# Tuning a Minibinder Against an Oryzias Pyrin Domain-Containing Protein

The target is a pyrin domain-containing protein from Oryzias, possibly a single domain of it: HGIIRDEREDPPKVLLEILYSLGNENFKNFIWHVTNGGFLERFPTIPPFKLEDKRREETVTVMFQSYSVHTLKVTKIVLQEMSEYNLVDKYLTDLPEIPGE

The starting minibinder has 93 residues: SRARRRRALRRLARAEELFAKPRLTEADRREIRRLGRELARDVGDPRVAYNFYIAGSLPYLFGRLGDAALEAELRRQQAANSRRLRRRIRRMQ

Co-folded model of the target and the binder:
Amino acid sequence: HGIIRDEREDPPKVLLEILYSLGNENFKNFIWHVTNGGFLERFPTIPPFKLEDKRREETVTVMFQSYSVHTLKVTKIVLQEMSEYNLVDKYLTDLPEIPGE
Amino acid sequence: SRARRRRALRRLARAEELFAKPRLTEADRREIRRLGRELARDVGDPRVAYNFYIAGSLPYLFGRLGDAALEAELRRQQAANSRRLRRRIRRMQ
Repeated sequence: HGIIRDEREDPPKVLLEILYSLGNENFKNFIWHVTNGGFLERFPTIPPFKLEDKRREETVTVMFQSYSVHTLKVTKIVLQEMSEYNLVDKYLTDLPEIPGE
Repeated sequence: SRARRRRALRRLARAEELFAKPRLTEADRREIRRLGRELARDVGDPRVAYNFYIAGSLPYLFGRLGDAALEAELRRQQAANSRRLRRRIRRMQ
């Protein structure tokens, strides 16, 4: 891999590479799940206007602004809901514990 | 206490110097993370540590990728966040 895997160092780059790995249809599905997902019980959905017509790069920014320390956990939940298990296994299998909020 | 408040203001000022650099070394990134953890303890809010890690990452990532507009917006947001944190520190008992 060319990615830095040290979670202390670069969670935004991990998310960006995940979003680059999604084709356009799956990227739209990812956005739909983040804006409309009832399965995100512990995490608020992002209002659709913040992600409508955004590029992958802007989506990374909005995700971290919305979910902060939990961003990769939310990403994992969404990818599992989309059955993107290969991406979860590749990027997200060993997420660190996040200190209290 | 006044000592904790003064120390937090010094740490924030140092972090702002680092955030102003157009490029960060790995040593700079380690220092930002350390300052963020120290400030999180000073204000009693662990989210400060993560916000500092992001502020030392996102603008520089998109700057290296050539997205100057997104880099500039993120730097403006970082500056606003720093002003809010400074006000919060000044109000500390």

The site includes helical target residues P11, P12, E57, T61, F64 and Q65, along with loop residues such as E9, D10, R55, S68, V69 and E101. It mixes nonpolar surface with charged groups, mostly acidic, and the binder meets it mainly through helices 3 and 4.

All structures here are computed models of the binder with its target, so every outcome is a prediction rather than a measurement. Each design modifies the running best, initially the starting sequence.

## 1. L58W

What happens when L58W puts a larger side chain on helix 3? The design scores below the start. Binder L58 rests against target P12, whereas the tryptophan variant cannot be placed reliably. The ring may be too bulky for this spot.

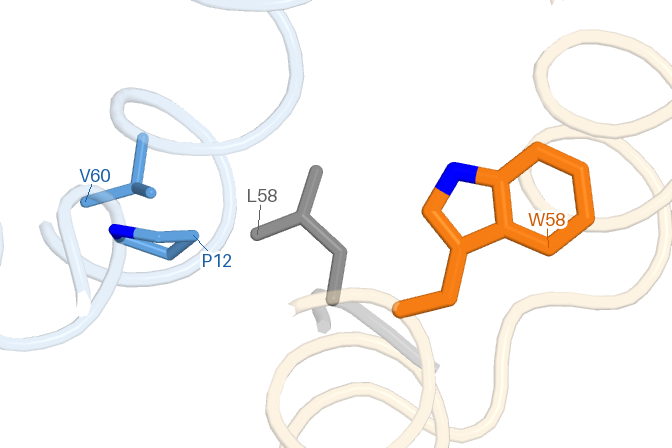
L58W near target P12 and V60, with the old side chain gray, the new one orange and target residues blue. Here and below, any dashes link polar atoms that lie close in one sampled model; a bond that most other predictions lack is treated as absent in the text.

## 2. S57M

How does the neighboring mutation S57M fare? It is predicted to diminish binding. Binder S57 only grazes target D10 and P12, and methionine leaves the binding arrangement uncertain. A long nonpolar chain may fit poorly beside the aspartate.

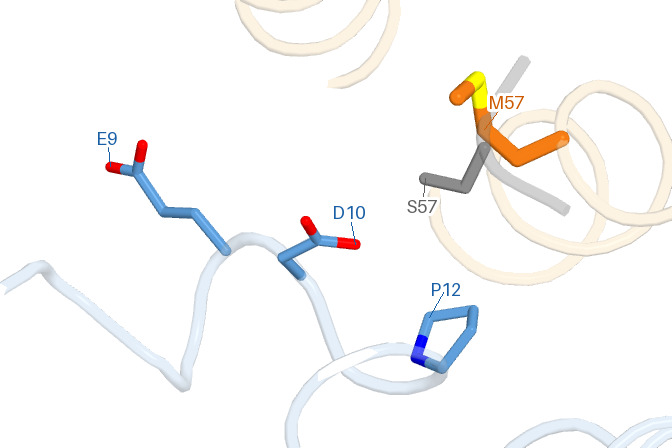
S57M with target E9, D10 and P12.

## 3. L61I

Does L61I, which changes shape but not size, matter in helix 3? It is expected to reduce affinity. Binder L61 brushes target P12, K13 and L16, and the variant has no dependable placement. Isoleucine branches closer to the backbone, which may suit this helix less well.

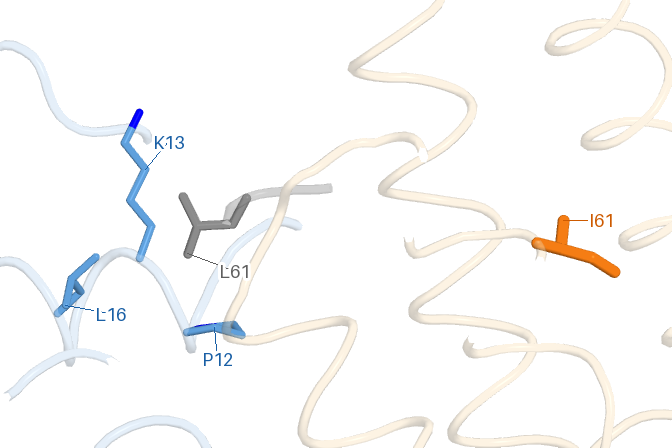
L61I laid onto the earlier design's pose, with target P12, K13 and L16.

## 4. R64Q

What follows when R64Q removes a positive charge from helix 3? The design scores far above the start and becomes the running best. Neither side chain holds a lasting contact with the target, but the binder shifts position. Binder Y50 gains a hydrogen bond to the backbone of target F64, while binder Y53 gains one to target D10 and also meets target I98. The benefit therefore seems indirect, perhaps arising from how the helix is seated.

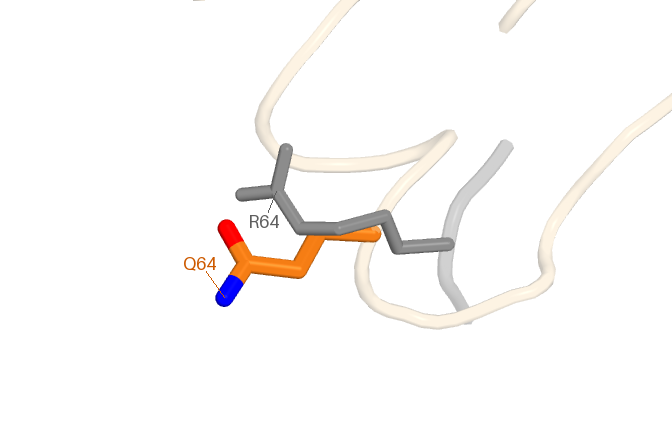
R64Q, with no target residue close enough to draw.

## 5. P59I

What does P59I, replacing a proline in helix 3, do to the R64Q design? It is predicted to destabilize the complex severely, so proline stays. Binder P59 has no consistent target partner, and the variant cannot be positioned with confidence. Proline often bends a helix, so this version of the binder may depend on that shape.

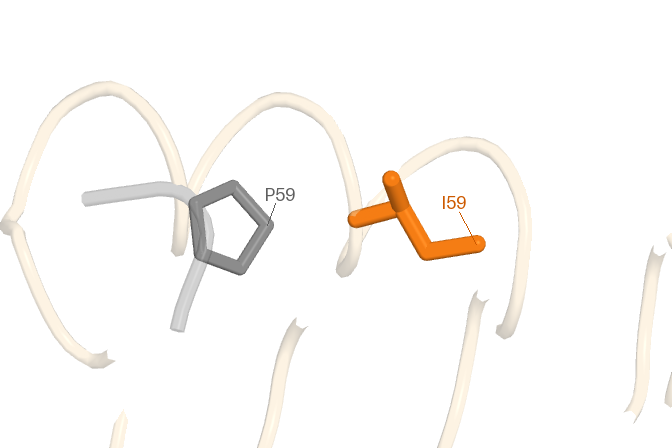
P59I laid onto the earlier design's pose, with no target residue close enough to draw.

## 6. L74N

How does the complex respond when L74N makes a helix 4 position polar? The mutation is expected to enhance affinity, and it joins R64Q in the running best. Binder L74 lies against target T61, whereas asparagine hydrogen-bonds to it, plausibly a better match for a hydroxyl-bearing residue.

Elsewhere, binder N51 gains a hydrogen bond to target S68, and binder P46 and I54 reach target P99 and P11, respectively. Binder Y50 loses its bond to target F64 and its contact with S68, and binder Y53 leaves target I98. The gain may reflect this whole rearrangement.

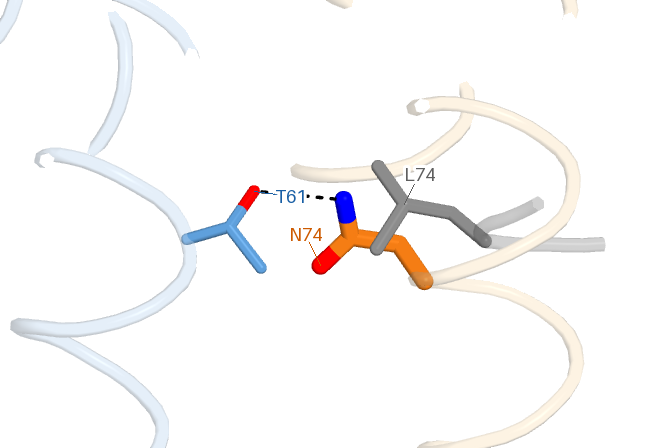
L74N beside target T61.

## 7. L70I

Where does L70I, also in helix 4, leave the design? It scores far below the running best. Binder L70 lies against target E57 and E58, but isoleucine keeps only E58. Glutamates offer nonpolar carbons beneath their charged tips, and leucine's shape may be what spans both.

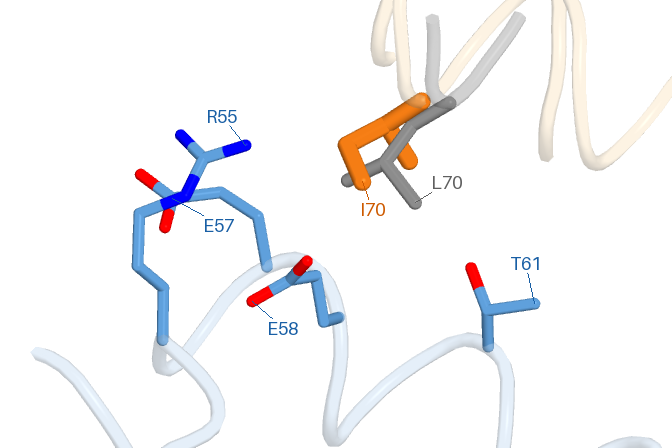
L70I with target R55, E57, E58 and T61.

## 8. L70R

What about a positive charge at the same position, with L70R? Predicted binding diminishes sharply. Instead of pairing with target E57 or E58, leucine's partners, the arginine lies against target Q65 and hydrogen-bonds to its backbone, with the binder in a different pose. Nearby opposite charges do not guarantee a salt bridge.

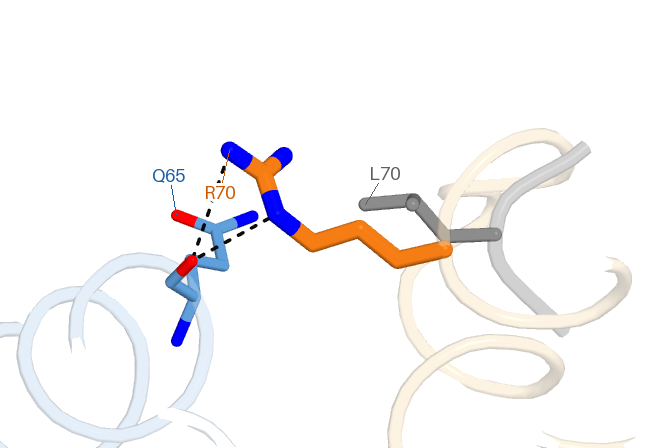
L70R near target Q65, with the old binder laid onto the new pose.

## 9. Q77E

What is the effect of adding an acid to helix 4 with Q77E? The design scores about level with the running best and is not carried forward. Binder Q77 touches and hydrogen-bonds to target Q65, while glutamate finds no lasting partner. That bond apparently contributes little.

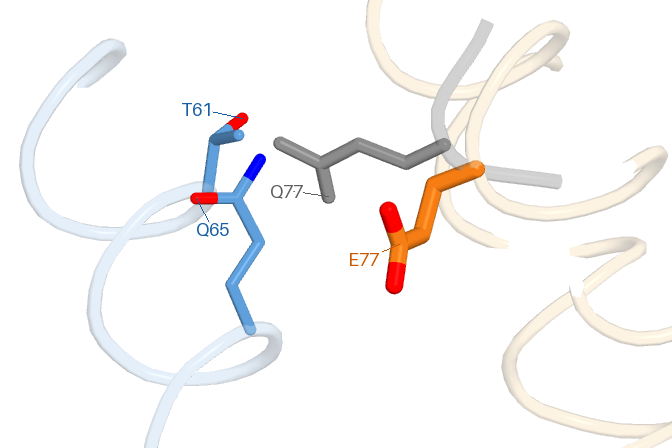
Q77E with target T61 and Q65.

## 10. Y53F

What comes of removing a hydroxyl from helix 3 with Y53F? The mutation is expected to reduce affinity greatly. Binder Y53 contacts target D10 and P11 and hydrogen-bonds to D10, while phenylalanine retains only P11. Binder S57 trades its packing against target D10 for a hydrogen bond, which seems unable to replace what the tyrosine provides.

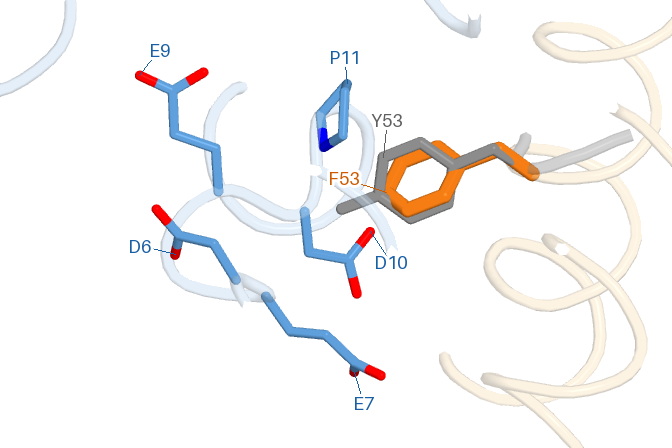
Y53F with target residues including E9, D10 and P11.

## 11. L58A

How does a smaller side chain fare at position 58, with L58A? It is predicted to destabilize the complex substantially. In the running best, binder L58 touches target P12 and F64, but alanine reaches only P12. Hydrogen bonds from binder Y53 to target D10 and binder Q77 to target Q65 also disappear. Together with L58W, this suggests that the nonpolar patch suits a side chain of intermediate size.

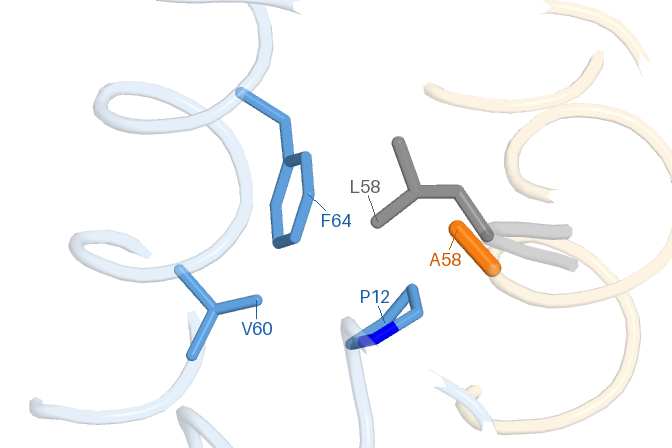
L58A with target P12, V60 and F64.

## 12. N51D

Does swapping an amide for an acid in helix 3, with N51D, change anything? The design scores below the running best. Binder N51 hydrogen-bonds to target S68, whereas aspartate only skims S68 and V69, perhaps because it lacks the amide's donor group. Binder S57 also replaces Y53 in bonding to target D10, and binder L61 loses target K13, so the cost may be spread out.

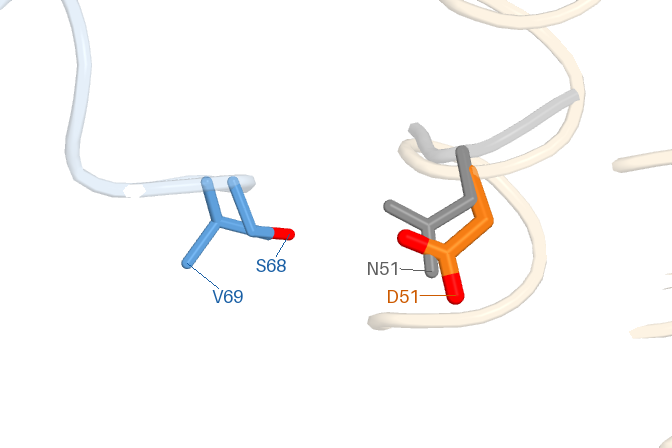
N51D beside target S68 and V69.

## 13. S57G

What if S57G removes the side chain at position 57? Binding is predicted to diminish. Binder S57 now sits against target D10 and P12, while glycine scarcely reaches P12. Binder Y53 and Q77 lose their respective hydrogen bonds to target D10 and Q65. Serine may fill a small space that glycine leaves empty and methionine overfills.

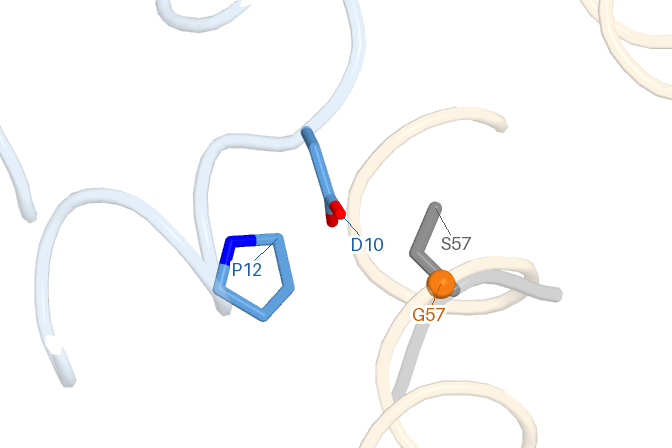
S57G with target D10 and P12.

## 14. P59I

What does P59I do on the R64Q+L74N background? Here it is predicted to boost binding, and the design becomes the running best. Neither proline nor isoleucine engages the target consistently, and binder Q77 loses its hydrogen bond to target Q65, so the contacts do not explain the gain. Design 5 differs from this one only in lacking L74N, which shows that a mutation's predicted effect can reverse with its background.

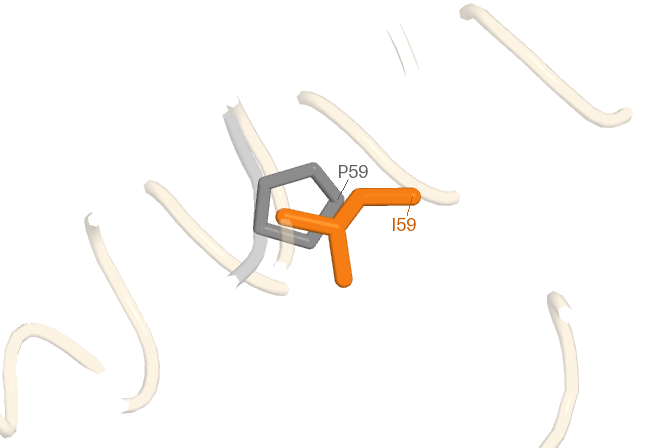
P59I, with no target residue near enough to show.

## 15. R29A

How much does R29A in helix 2 matter? Expected affinity is essentially unchanged, and arginine stays. Binder R29 forms a salt bridge with target D10 that alanine cannot make. Such a pair may add little when water can solvate both charges instead.

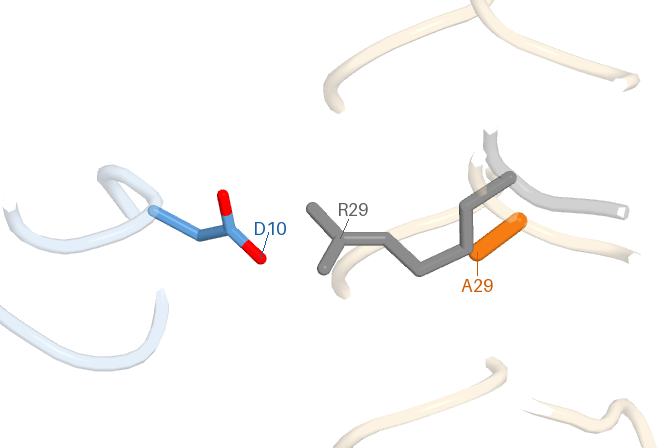
R29A near target D10.

## 16. R29H

What does R29H bring to that position? The design scores about the same as the running best and is not kept. Histidine replaces the salt bridge with a faint touch on target D10, while binder Y53 gains contact with that aspartate. Again, the bridge appears dispensable.

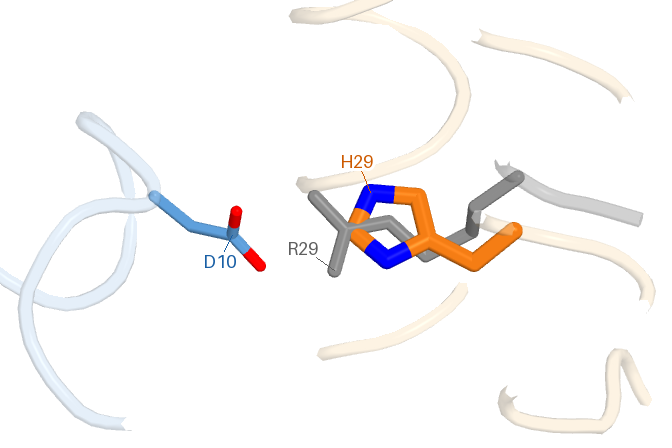
R29H near target D10.

## The resulting binder and what the target favors

The overall best is design 14, P59I+R64Q+L74N, which scores far above the start and has a confidently modeled interface.

Its sequence is: SRARRRRALRRLARAEELFAKPRLTEADRREIRRLGRELARDVGDPRVAYNFYIAGSLIYLFGQLGDAALEAENRRQQAANSRRLRRRIRRMQ

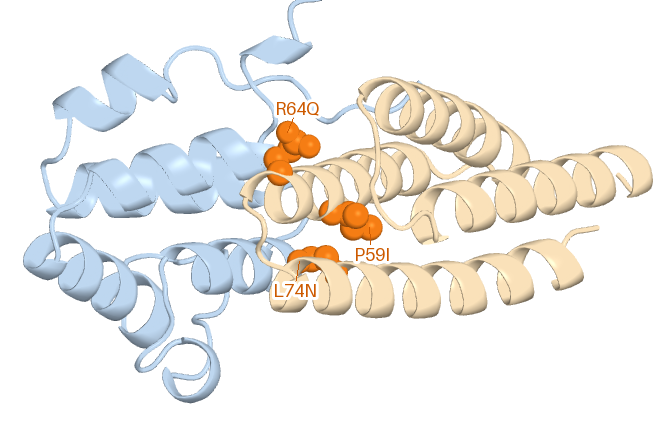
The final complex, with the target pale blue, the binder pale orange and the side chains changed by P59I+R64Q+L74N as orange spheres.

The predictions favor a nonpolar face on helix 3, with binder I54, L58 and L61 covering target P11, P12, L16 and F64, and binder Y50 lying against target V69 and P99. Among the residues tried, they prefer leucine at binder positions 58 and 61, a small serine at 57, tyrosine at 53 and neutral asparagine at 51. The last two may owe their advantage to hydrogen bonding, although those bonds are not among the final model's main contacts.

On helix 4, they favor leucine at 70 across target E57 and E58, and asparagine at 74 as a hydrogen-bond partner for target T61. Binder positions 29 and 77 tolerate the substitutions tried. Binder Q64 and I59 help without consistently touching the target, the latter only once N74 is present.

The predictions argue against much larger or smaller side chains at binder positions 57 and 58, isoleucine at 61 or 70, arginine at 70, aspartate at 51 and loss of the hydroxyl at 53.